# Antibody variants against a bacterial prophage regulatory protein

Target, a bacterial prophage regulatory protein: MERKSSALLRRPAVKAKTGLSTSSIYAKMARDEFPKPIRLGPKSVAWIEDEVDAWIAARVAASRQGEAA

Starting Fv (numbered sequentially along each chain, with H: for heavy, L: for light and no prefix for the target): VH: QVQLVQSGAEVKKPGASVKVSCKASGYTSIHASYHWVRQAPGQGLEWMGRILYDDGDTKYAPRLQDRVTMTRDTSTSTVYMELSSLRSEDTAVYYCARTHMPNPVSFYWGQGTTVTVSS VL: DVVMTQSPLSLPVTLGQPASISCKSSQSLLESDGILVLNWFQQRPGQSPRRLIYEGSNRDSGVPDRFSGSGSGTDFTLKISRVEAEDVGVYYCMQYLQFPRTFGQGTRLEIK

The predicted pose of the binder on its target:
């Protein structure tokens, strides 16, 4: 079984990978529509890169389903 | 592709509890949101609550929050909904529904579980 | 709670003709990220619901293109351009702006 290590991304890296604004990230999280970060400290959070990548893949697939017709 | 299989029909007396299971097969990511929705005979859909599969975080409909408990067992890819202090108005088909938490693209429903509450 | 109100509650339609179902919310479903946080579901007789539309206007996988969703703020419409026999059932809108999630009362589509 393959195990893949995953990087932790701070918010600037998440914004760069997804193209989302900060407010968009948190609005989506509040609706259960973006992965929740893990807490690194009292005011410090990070996202698991594999989870962010999975979100991106799903958004791409959804966009291309609507456009492929 | 995910399939959701729910436990079988139940007949209960008022005051009892029921626990309905919902087992996912196929792709079973821990990053899922599971909702429970019920439908009384001839009626519309009523959202009961949801559980996040990864950490077990729950949100319940206020009307039911004192009687409903949702749990999950990651070792069996199963979520549960337990409704206590049953009344005749709890007679309904109970559905579980799953969406992949990081995206809104997929939304899968179980086949439903009929719960009948009668004396 | 966000109240969702559907109209009509009963919709008899002739085969091949268009159908239009309205859903109104008690508060705006346009989220700060520009997303309309509204789903449409179809429940055929004797079956589990299935999602037709997410984010107000995006068709779910496998949903025929005769189904379309539109709307803004508090007013939403599901349209079927040409009703087919398999479209008989009850249609529900659902908001996912906030908890609890809430559905409209349902619109029963029948062939007359």

All structures and outcomes here were predicted by computation, and none came from an assay.

## The CDR-H3 loop

The first variant changed H:Met101 to Arg and ranked far better than the start. Both side chains lay against target Asp32. Elsewhere, L:Phe99 gained contact with Asp32 and L:Glu31 lost contact with Ala27. No new salt bridge appeared, but a positive side chain plausibly suited this acidic spot better than a neutral one. This variant became the current lead.

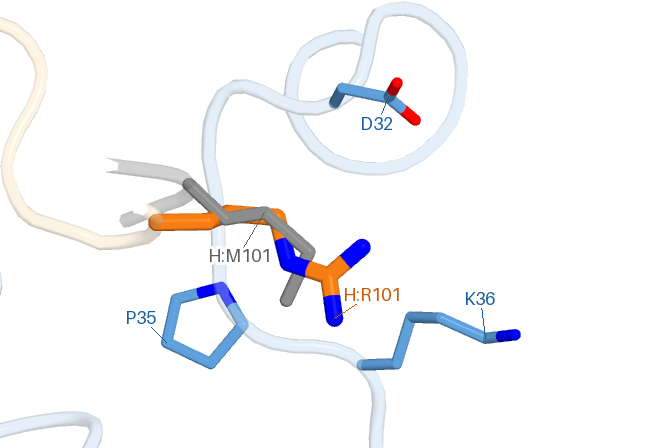
H:Met101 to Arg near target Asp32, Pro35 and Lys36, with the old side chain gray, the new one orange and target residues blue. Dashes in these pictures mark polar contacts in a single prediction; the description keeps to bonds found in a majority of the models.

Mutating H:Pro104 to Ile was predicted to strengthen binding. Proline had only grazed Glu33 and Arg59, whereas isoleucine rested against Arg59. Next door, H:Asn103 gained backbone and side-chain hydrogen bonds to Glu33, and H:Pro102 reached Ala58. A larger nonpolar side chain and a freer backbone may have helped the loop settle. The mutation was carried forward.

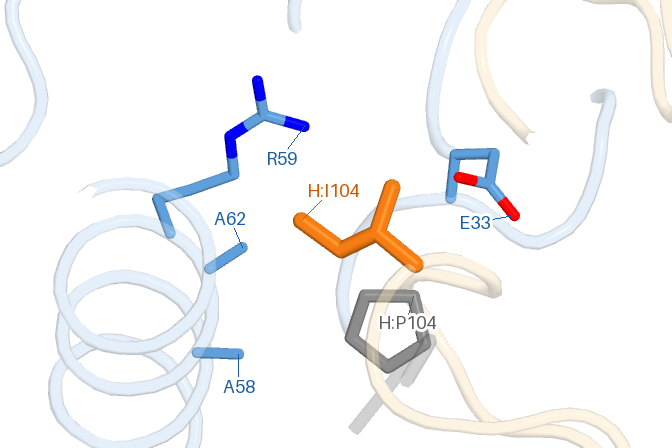
H:Pro104 to Ile, with target Glu33, Ala58, Arg59 and Ala62.

The next variant combined H:Ile104 to Pro with L:Tyr96 to Thr in CDR-L3, and it ranked worse. The contacts that had arrived with isoleucine disappeared, and threonine only brushed Arg31 and Glu33, where tyrosine had leaned on Glu33. The reversion could have accounted for the decline, although this pair did not separate the two effects.

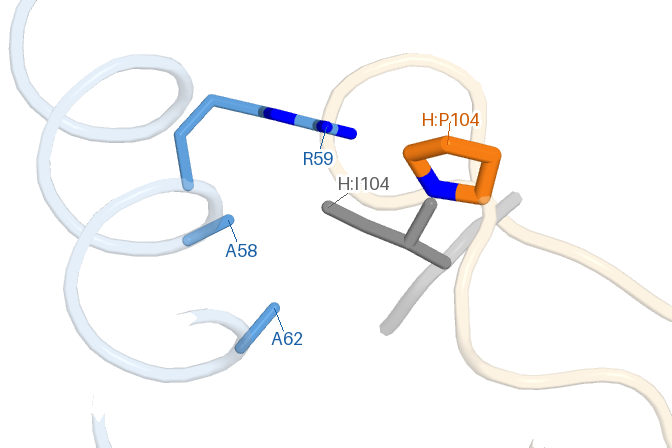
H:Ile104 to Pro, with target Ala58, Arg59 and Ala62.

## CDR-H2 and CDR-L3

Changing H:Tyr53 to Phe in CDR-H2 left the ranking about the same. Neither ring made steady contact with the target, so the hydroxyl appeared to matter little. The current lead kept tyrosine.

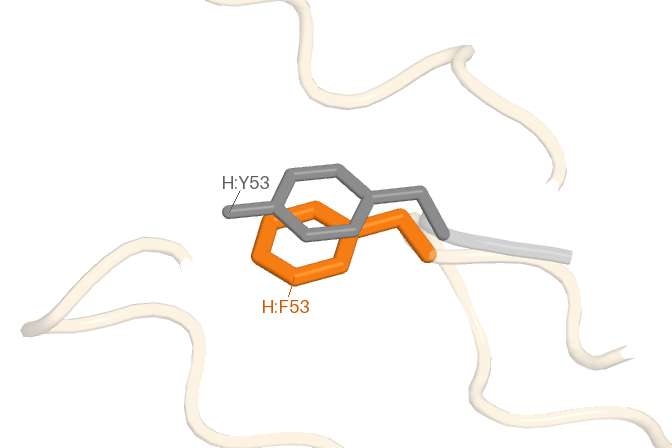
H:Tyr53 to Phe, with no target residue close enough to be drawn.

With L:Phe99 to Lys in CDR-L3, the modelled interface deteriorated. The ring had covered Arg31 and Asp32. Lysine instead formed a salt bridge with Asp32 and a hydrogen bond to the Ala30 backbone, and L:Arg101 also paired with Asp32. These polar links apparently did not repay the lost aromatic contact, perhaps because charged groups must shed water to form them.

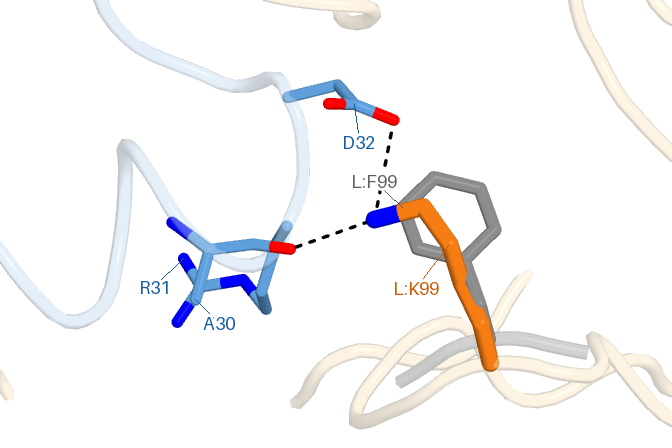
L:Phe99 to Lys, with target Ala30, Arg31 and Asp32.

A variant carrying L:Tyr96 to Trp and L:Arg101 to Gln, both in CDR-L3, was inferior by the score. Tryptophan stayed against Glu33 and added a hydrogen bond to it. Glutamine lost arginine's hydrogen bond to the Arg31 backbone and found no steady partner. That loss was a plausible cause, but neither mutation was tested alone.

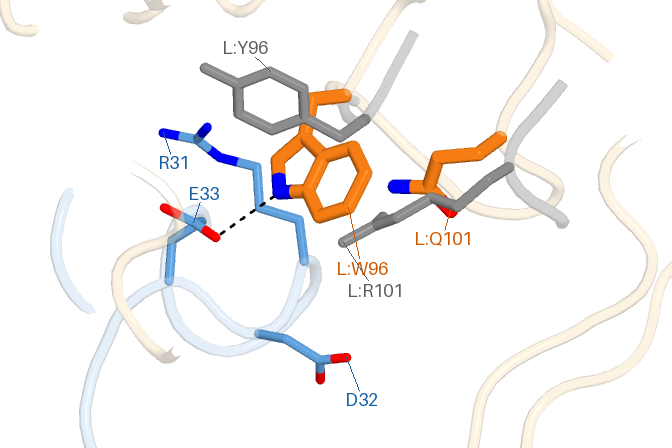
L:Tyr96 to Trp and L:Arg101 to Gln, with target Arg31, Asp32 and Glu33.

In CDR-H2, H:Asp55 to Gly was predicted to weaken binding. It removed a salt bridge with Lys36, and H:Asp54 ended up near the like-charged Glu51. Across the interface, Arg31 gained a salt bridge with L:Asp33 but lost contact with L:Phe99. The result suggested that Lys36 was best met by an acid.

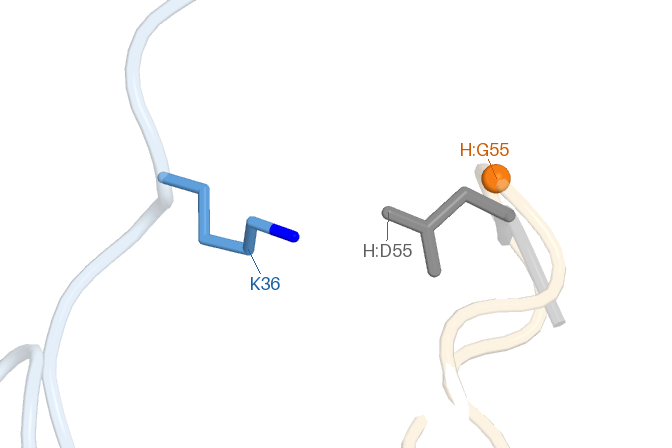
H:Asp55 to Gly, with target Lys36.

H:Leu52 to Ile, in the same loop, ranked worse. Leucine had lightly touched Asp32 and Lys36, and isoleucine retained only the faint Asp32 contact. H:Asn103 also ceased to press on Glu33, as did L:Phe99 on Arg31. Branching closer to the backbone may have shifted the fit, though the residue's own contacts explained little.

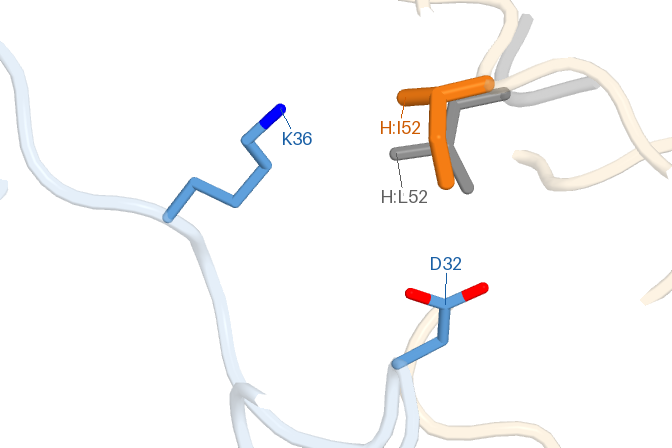
H:Leu52 to Ile, with target Asp32 and Lys36.

After L:Leu97 to Gly in CDR-L3, the modelled interaction got weaker. Both residues merely skimmed Arg31, but the neighbouring rings lost their contacts, L:Tyr96 with Glu33 and L:Phe99 with Arg31 and Asp32. L:Glu55 drew near the like-charged Glu33, while L:Asp33 gained contact with Ser24 and a salt bridge with Arg31. Leucine probably supported the loop's shape in a way that flexible glycine could not. None of these CDR-H2 or CDR-L3 mutations was kept.

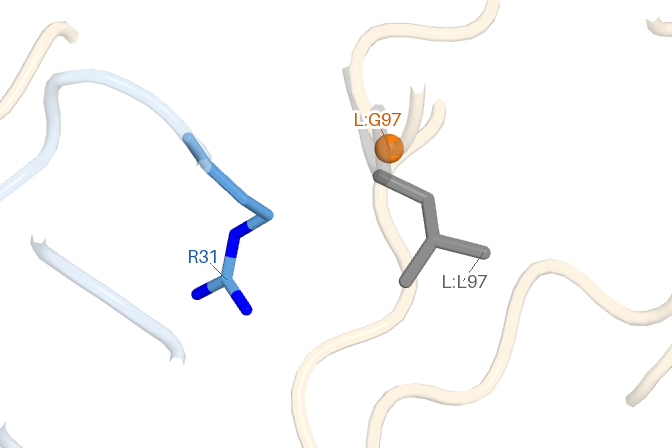
L:Leu97 to Gly, with target Arg31.

## CDR-H3 against Asp32, Glu33 and Arg59

H:Asn103 to Lys was inferior to the current lead by the score. Lysine stayed against Glu33 and preserved the backbone hydrogen bond, but the side-chain hydrogen bond vanished and no salt bridge replaced it. The short amide's geometry seemed to count for more than an opposite charge.

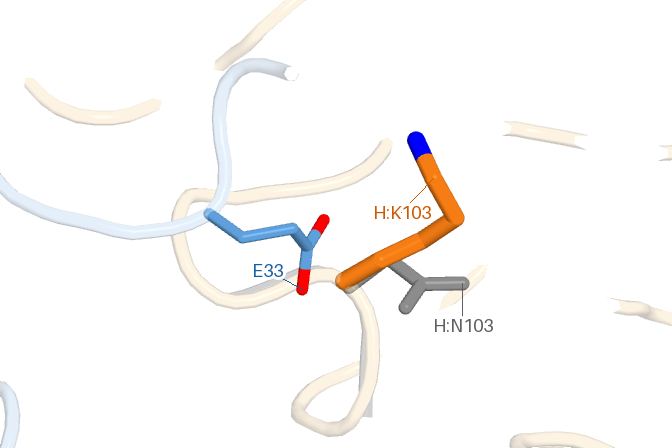
H:Asn103 to Lys, with target Glu33.

Mutating H:Ile104 to Tyr left predicted binding essentially unchanged. Where isoleucine had contacted Arg59, tyrosine spread over Ala58, Arg59 and Ala62 and hydrogen-bonded to the side chain and backbone of Arg59. H:Pro102 lost its contact with Ala58. The position evidently had room for a ring, but the extra contacts brought no net gain, and isoleucine stayed.

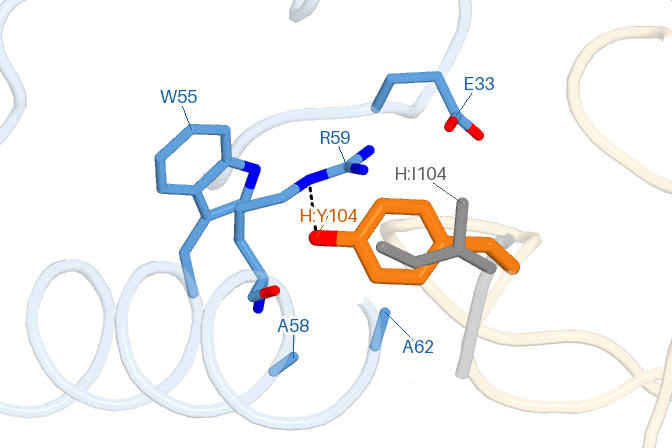
H:Ile104 to Tyr, with target Glu33, Trp55, Ala58, Arg59 and Ala62.

The variant with H:Arg101 to Leu ranked worse. Leucine still lay against Asp32, and H:Leu52 gained contact with Lys36, but H:Asn103 lost its backbone hydrogen bond to Glu33 and L:Phe99 came away from Arg31. Methionine and leucine had now both trailed arginine, supporting the inference that this site preferred a positive charge to nonpolar bulk alone.

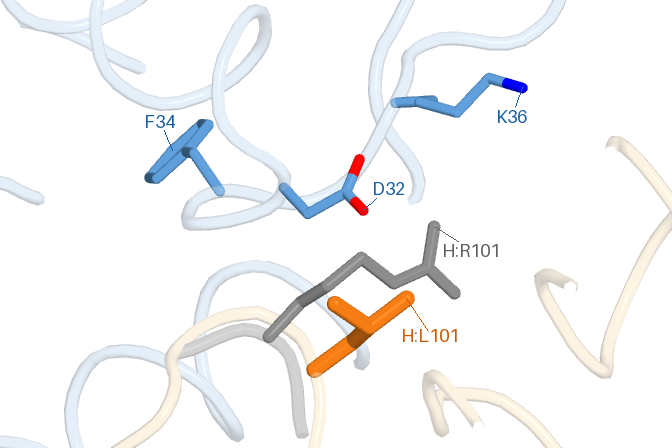
H:Arg101 to Leu, with target Asp32, Phe34 and Lys36.

With H:Ile104 to Glu, the modelled interface deteriorated sharply. Glutamate turned the Arg59 contact into a salt bridge but also sat close to Glu33. H:Asn103 lost its side-chain hydrogen bond and close fit with Glu33, while L:Tyr54 gained a hydrogen bond to the Ala62 backbone. Repulsion from Glu33 probably outweighed the new bonds.

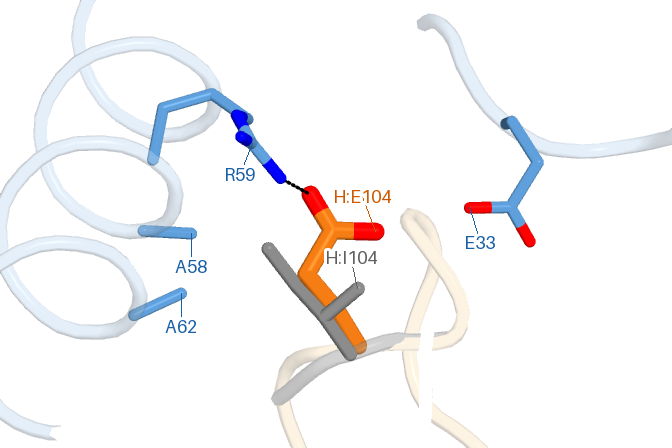
H:Ile104 to Glu, with target Glu33, Ala58, Arg59 and Ala62.

## Light-chain contacts and the CDR-H3 tip

Together, L:Asp33 to Asn in CDR-L1 and L:Glu55 to Arg in CDR-L2 were predicted to weaken binding greatly. The first reduced a salt bridge with Lys28 to a glancing contact, and the second replaced a salt bridge with Arg59 by two facing positive charges. L:Glu31 picked up Lys28, but H:Asn103 again loosened its hold on Glu33. Poorer charge matching was the likely cause, with each mutation's share unresolved.

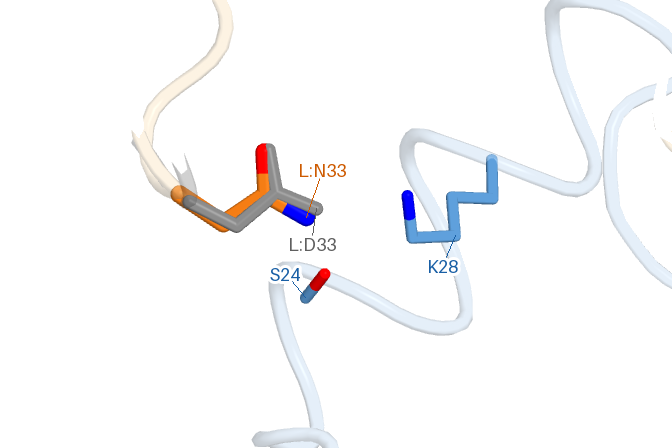
L:Asp33 to Asn, with target Ser24 and Lys28.

H:Pro102 to Asn in CDR-H3 ranked worse. Proline had nestled among Glu33, Trp55 and Ala58, whereas asparagine contacted Pro35. H:Arg101 gained contact and a backbone hydrogen bond with Phe34, and H:Asp54 formed a salt bridge with Lys36, but H:Asn103 lost its contacts with Glu33. A small polar side chain may have been a poor substitute for proline's nonpolar surface. The current lead was unchanged.

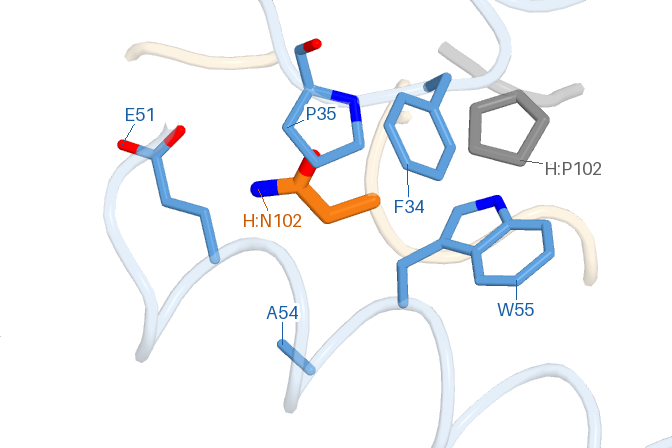
H:Pro102 to Asn, with the old binder laid onto the new pose beside target Phe34, Pro35, Glu51, Ala54 and Trp55.

When H:Pro102 to Leu was paired with L:Glu31 to Asp in CDR-L1, the modelled interaction got stronger. Leucine left proline's partners for Pro35 and Glu51. Aspartate kept the contact and salt bridge with Arg31 and added a bridge to Lys28. As in the previous variant, H:Asn103 let go of Glu33, H:Asp54 paired with Lys36 and H:Arg101 bonded to the Phe34 backbone, but here H:Arg101 also formed a salt bridge with Asp32. Leucine may have suited this arrangement better than asparagine, although neither mutation could be credited alone. Both entered the current lead.

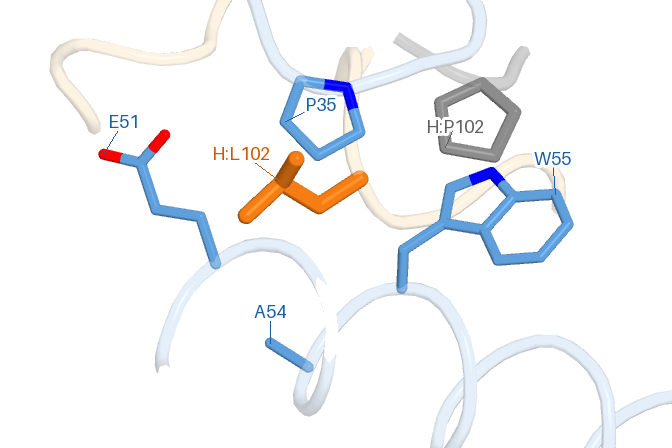
H:Pro102 to Leu, with the old binder laid onto the new pose beside target Pro35, Glu51, Ala54 and Trp55.

On that background, H:Ile104 to Asn was inferior by the score. Isoleucine had fitted against both Glu33 and Arg59, and asparagine scarcely reached either. This was consistent with a need for substantial nonpolar surface against the carbon stems of those charged residues.

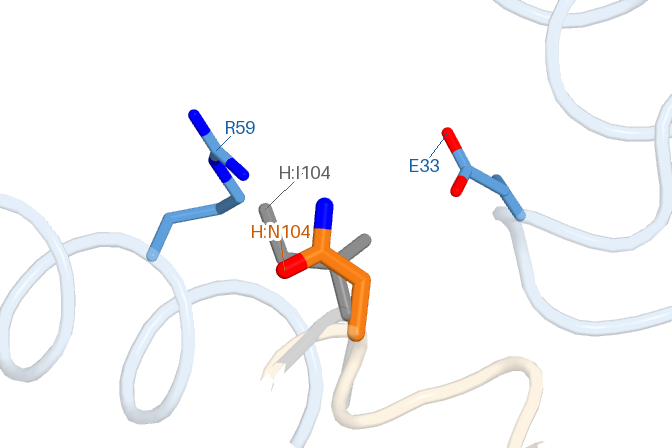
H:Ile104 to Asn, with target Glu33 and Arg59.

L:Tyr96 to Thr, now tested alone, ranked about level with the current lead and was not kept. The ring's contact with Glu33 gave way to faint contacts with Arg31 and Glu33. The ring thus seemed dispensable, pointing to H:Ile104 to Pro as the liability in the earlier pair, though the background had since changed.

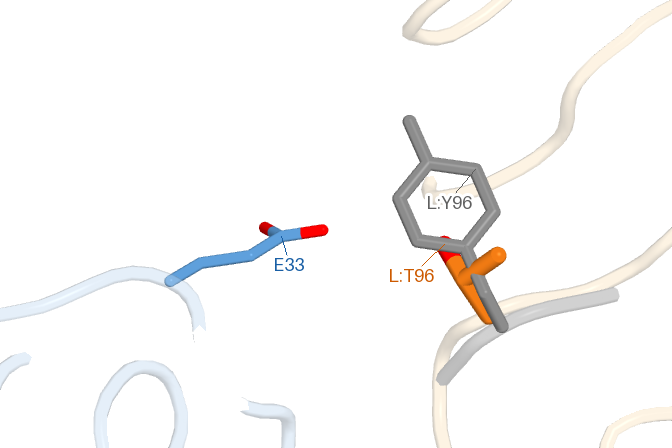
L:Tyr96 to Thr, with target Glu33.

## The whole interface

The best design carried H:Met101 to Arg, H:Pro102 to Leu, H:Pro104 to Ile and L:Glu31 to Asp. It ranked far better than the start, and its interface was predicted with confidence.

Its sequence: VH: QVQLVQSGAEVKKPGASVKVSCKASGYTSIHASYHWVRQAPGQGLEWMGRILYDDGDTKYAPRLQDRVTMTRDTSTSTVYMELSSLRSEDTAVYYCARTHRLNIVSFYWGQGTTVTVSS VL: DVVMTQSPLSLPVTLGQPASISCKSSQSLLDSDGILVLNWFQQRPGQSPRRLIYEGSNRDSGVPDRFSGSGSGTDFTLKISRVEAEDVGVYYCMQYLQFPRTFGQGTRLEIK

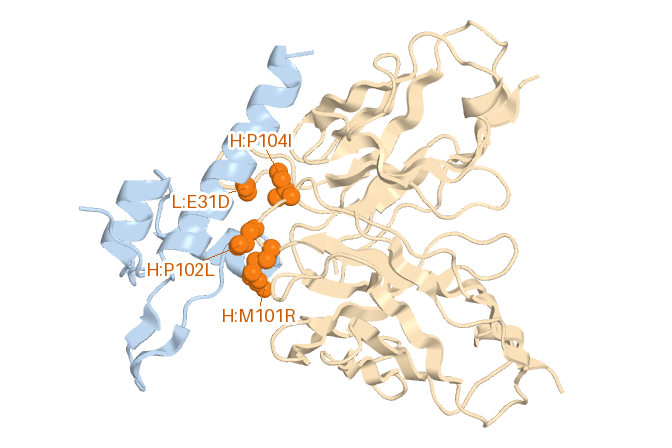
The final complex, with the target pale blue, the binder pale orange and side chains that differ from the start as orange spheres.

The predictions favored a CDR-H3 with arginine at H:101, facing Asp32 and lying along Phe34 to Lys36, and a sizeable hydrophobic or aromatic residue at H:104 against Arg59. Leucine at H:102, on Pro35 and Glu51, was favored in company with L:Asp31. Around this loop, acids met the target's basic residues: L:Asp31 and L:Asp33 at Lys28, L:Asp31 also at Arg31, L:Glu55 at Arg59, and H:Asp54 and H:Asp55 at Lys36. The rankings also supported keeping H:Leu52, H:Asn103, L:Leu97, L:Phe99 and, less certainly, L:Arg101, whereas H:Tyr53 and L:Tyr96 each tolerated a substitution.

The predictions disfavored nonpolar residues at H:101, asparagine at H:102, proline, asparagine or especially glutamate at H:104, and removing or reversing the interface acids. An added salt bridge was not enough when it replaced a close nonpolar contact or brought like charges together.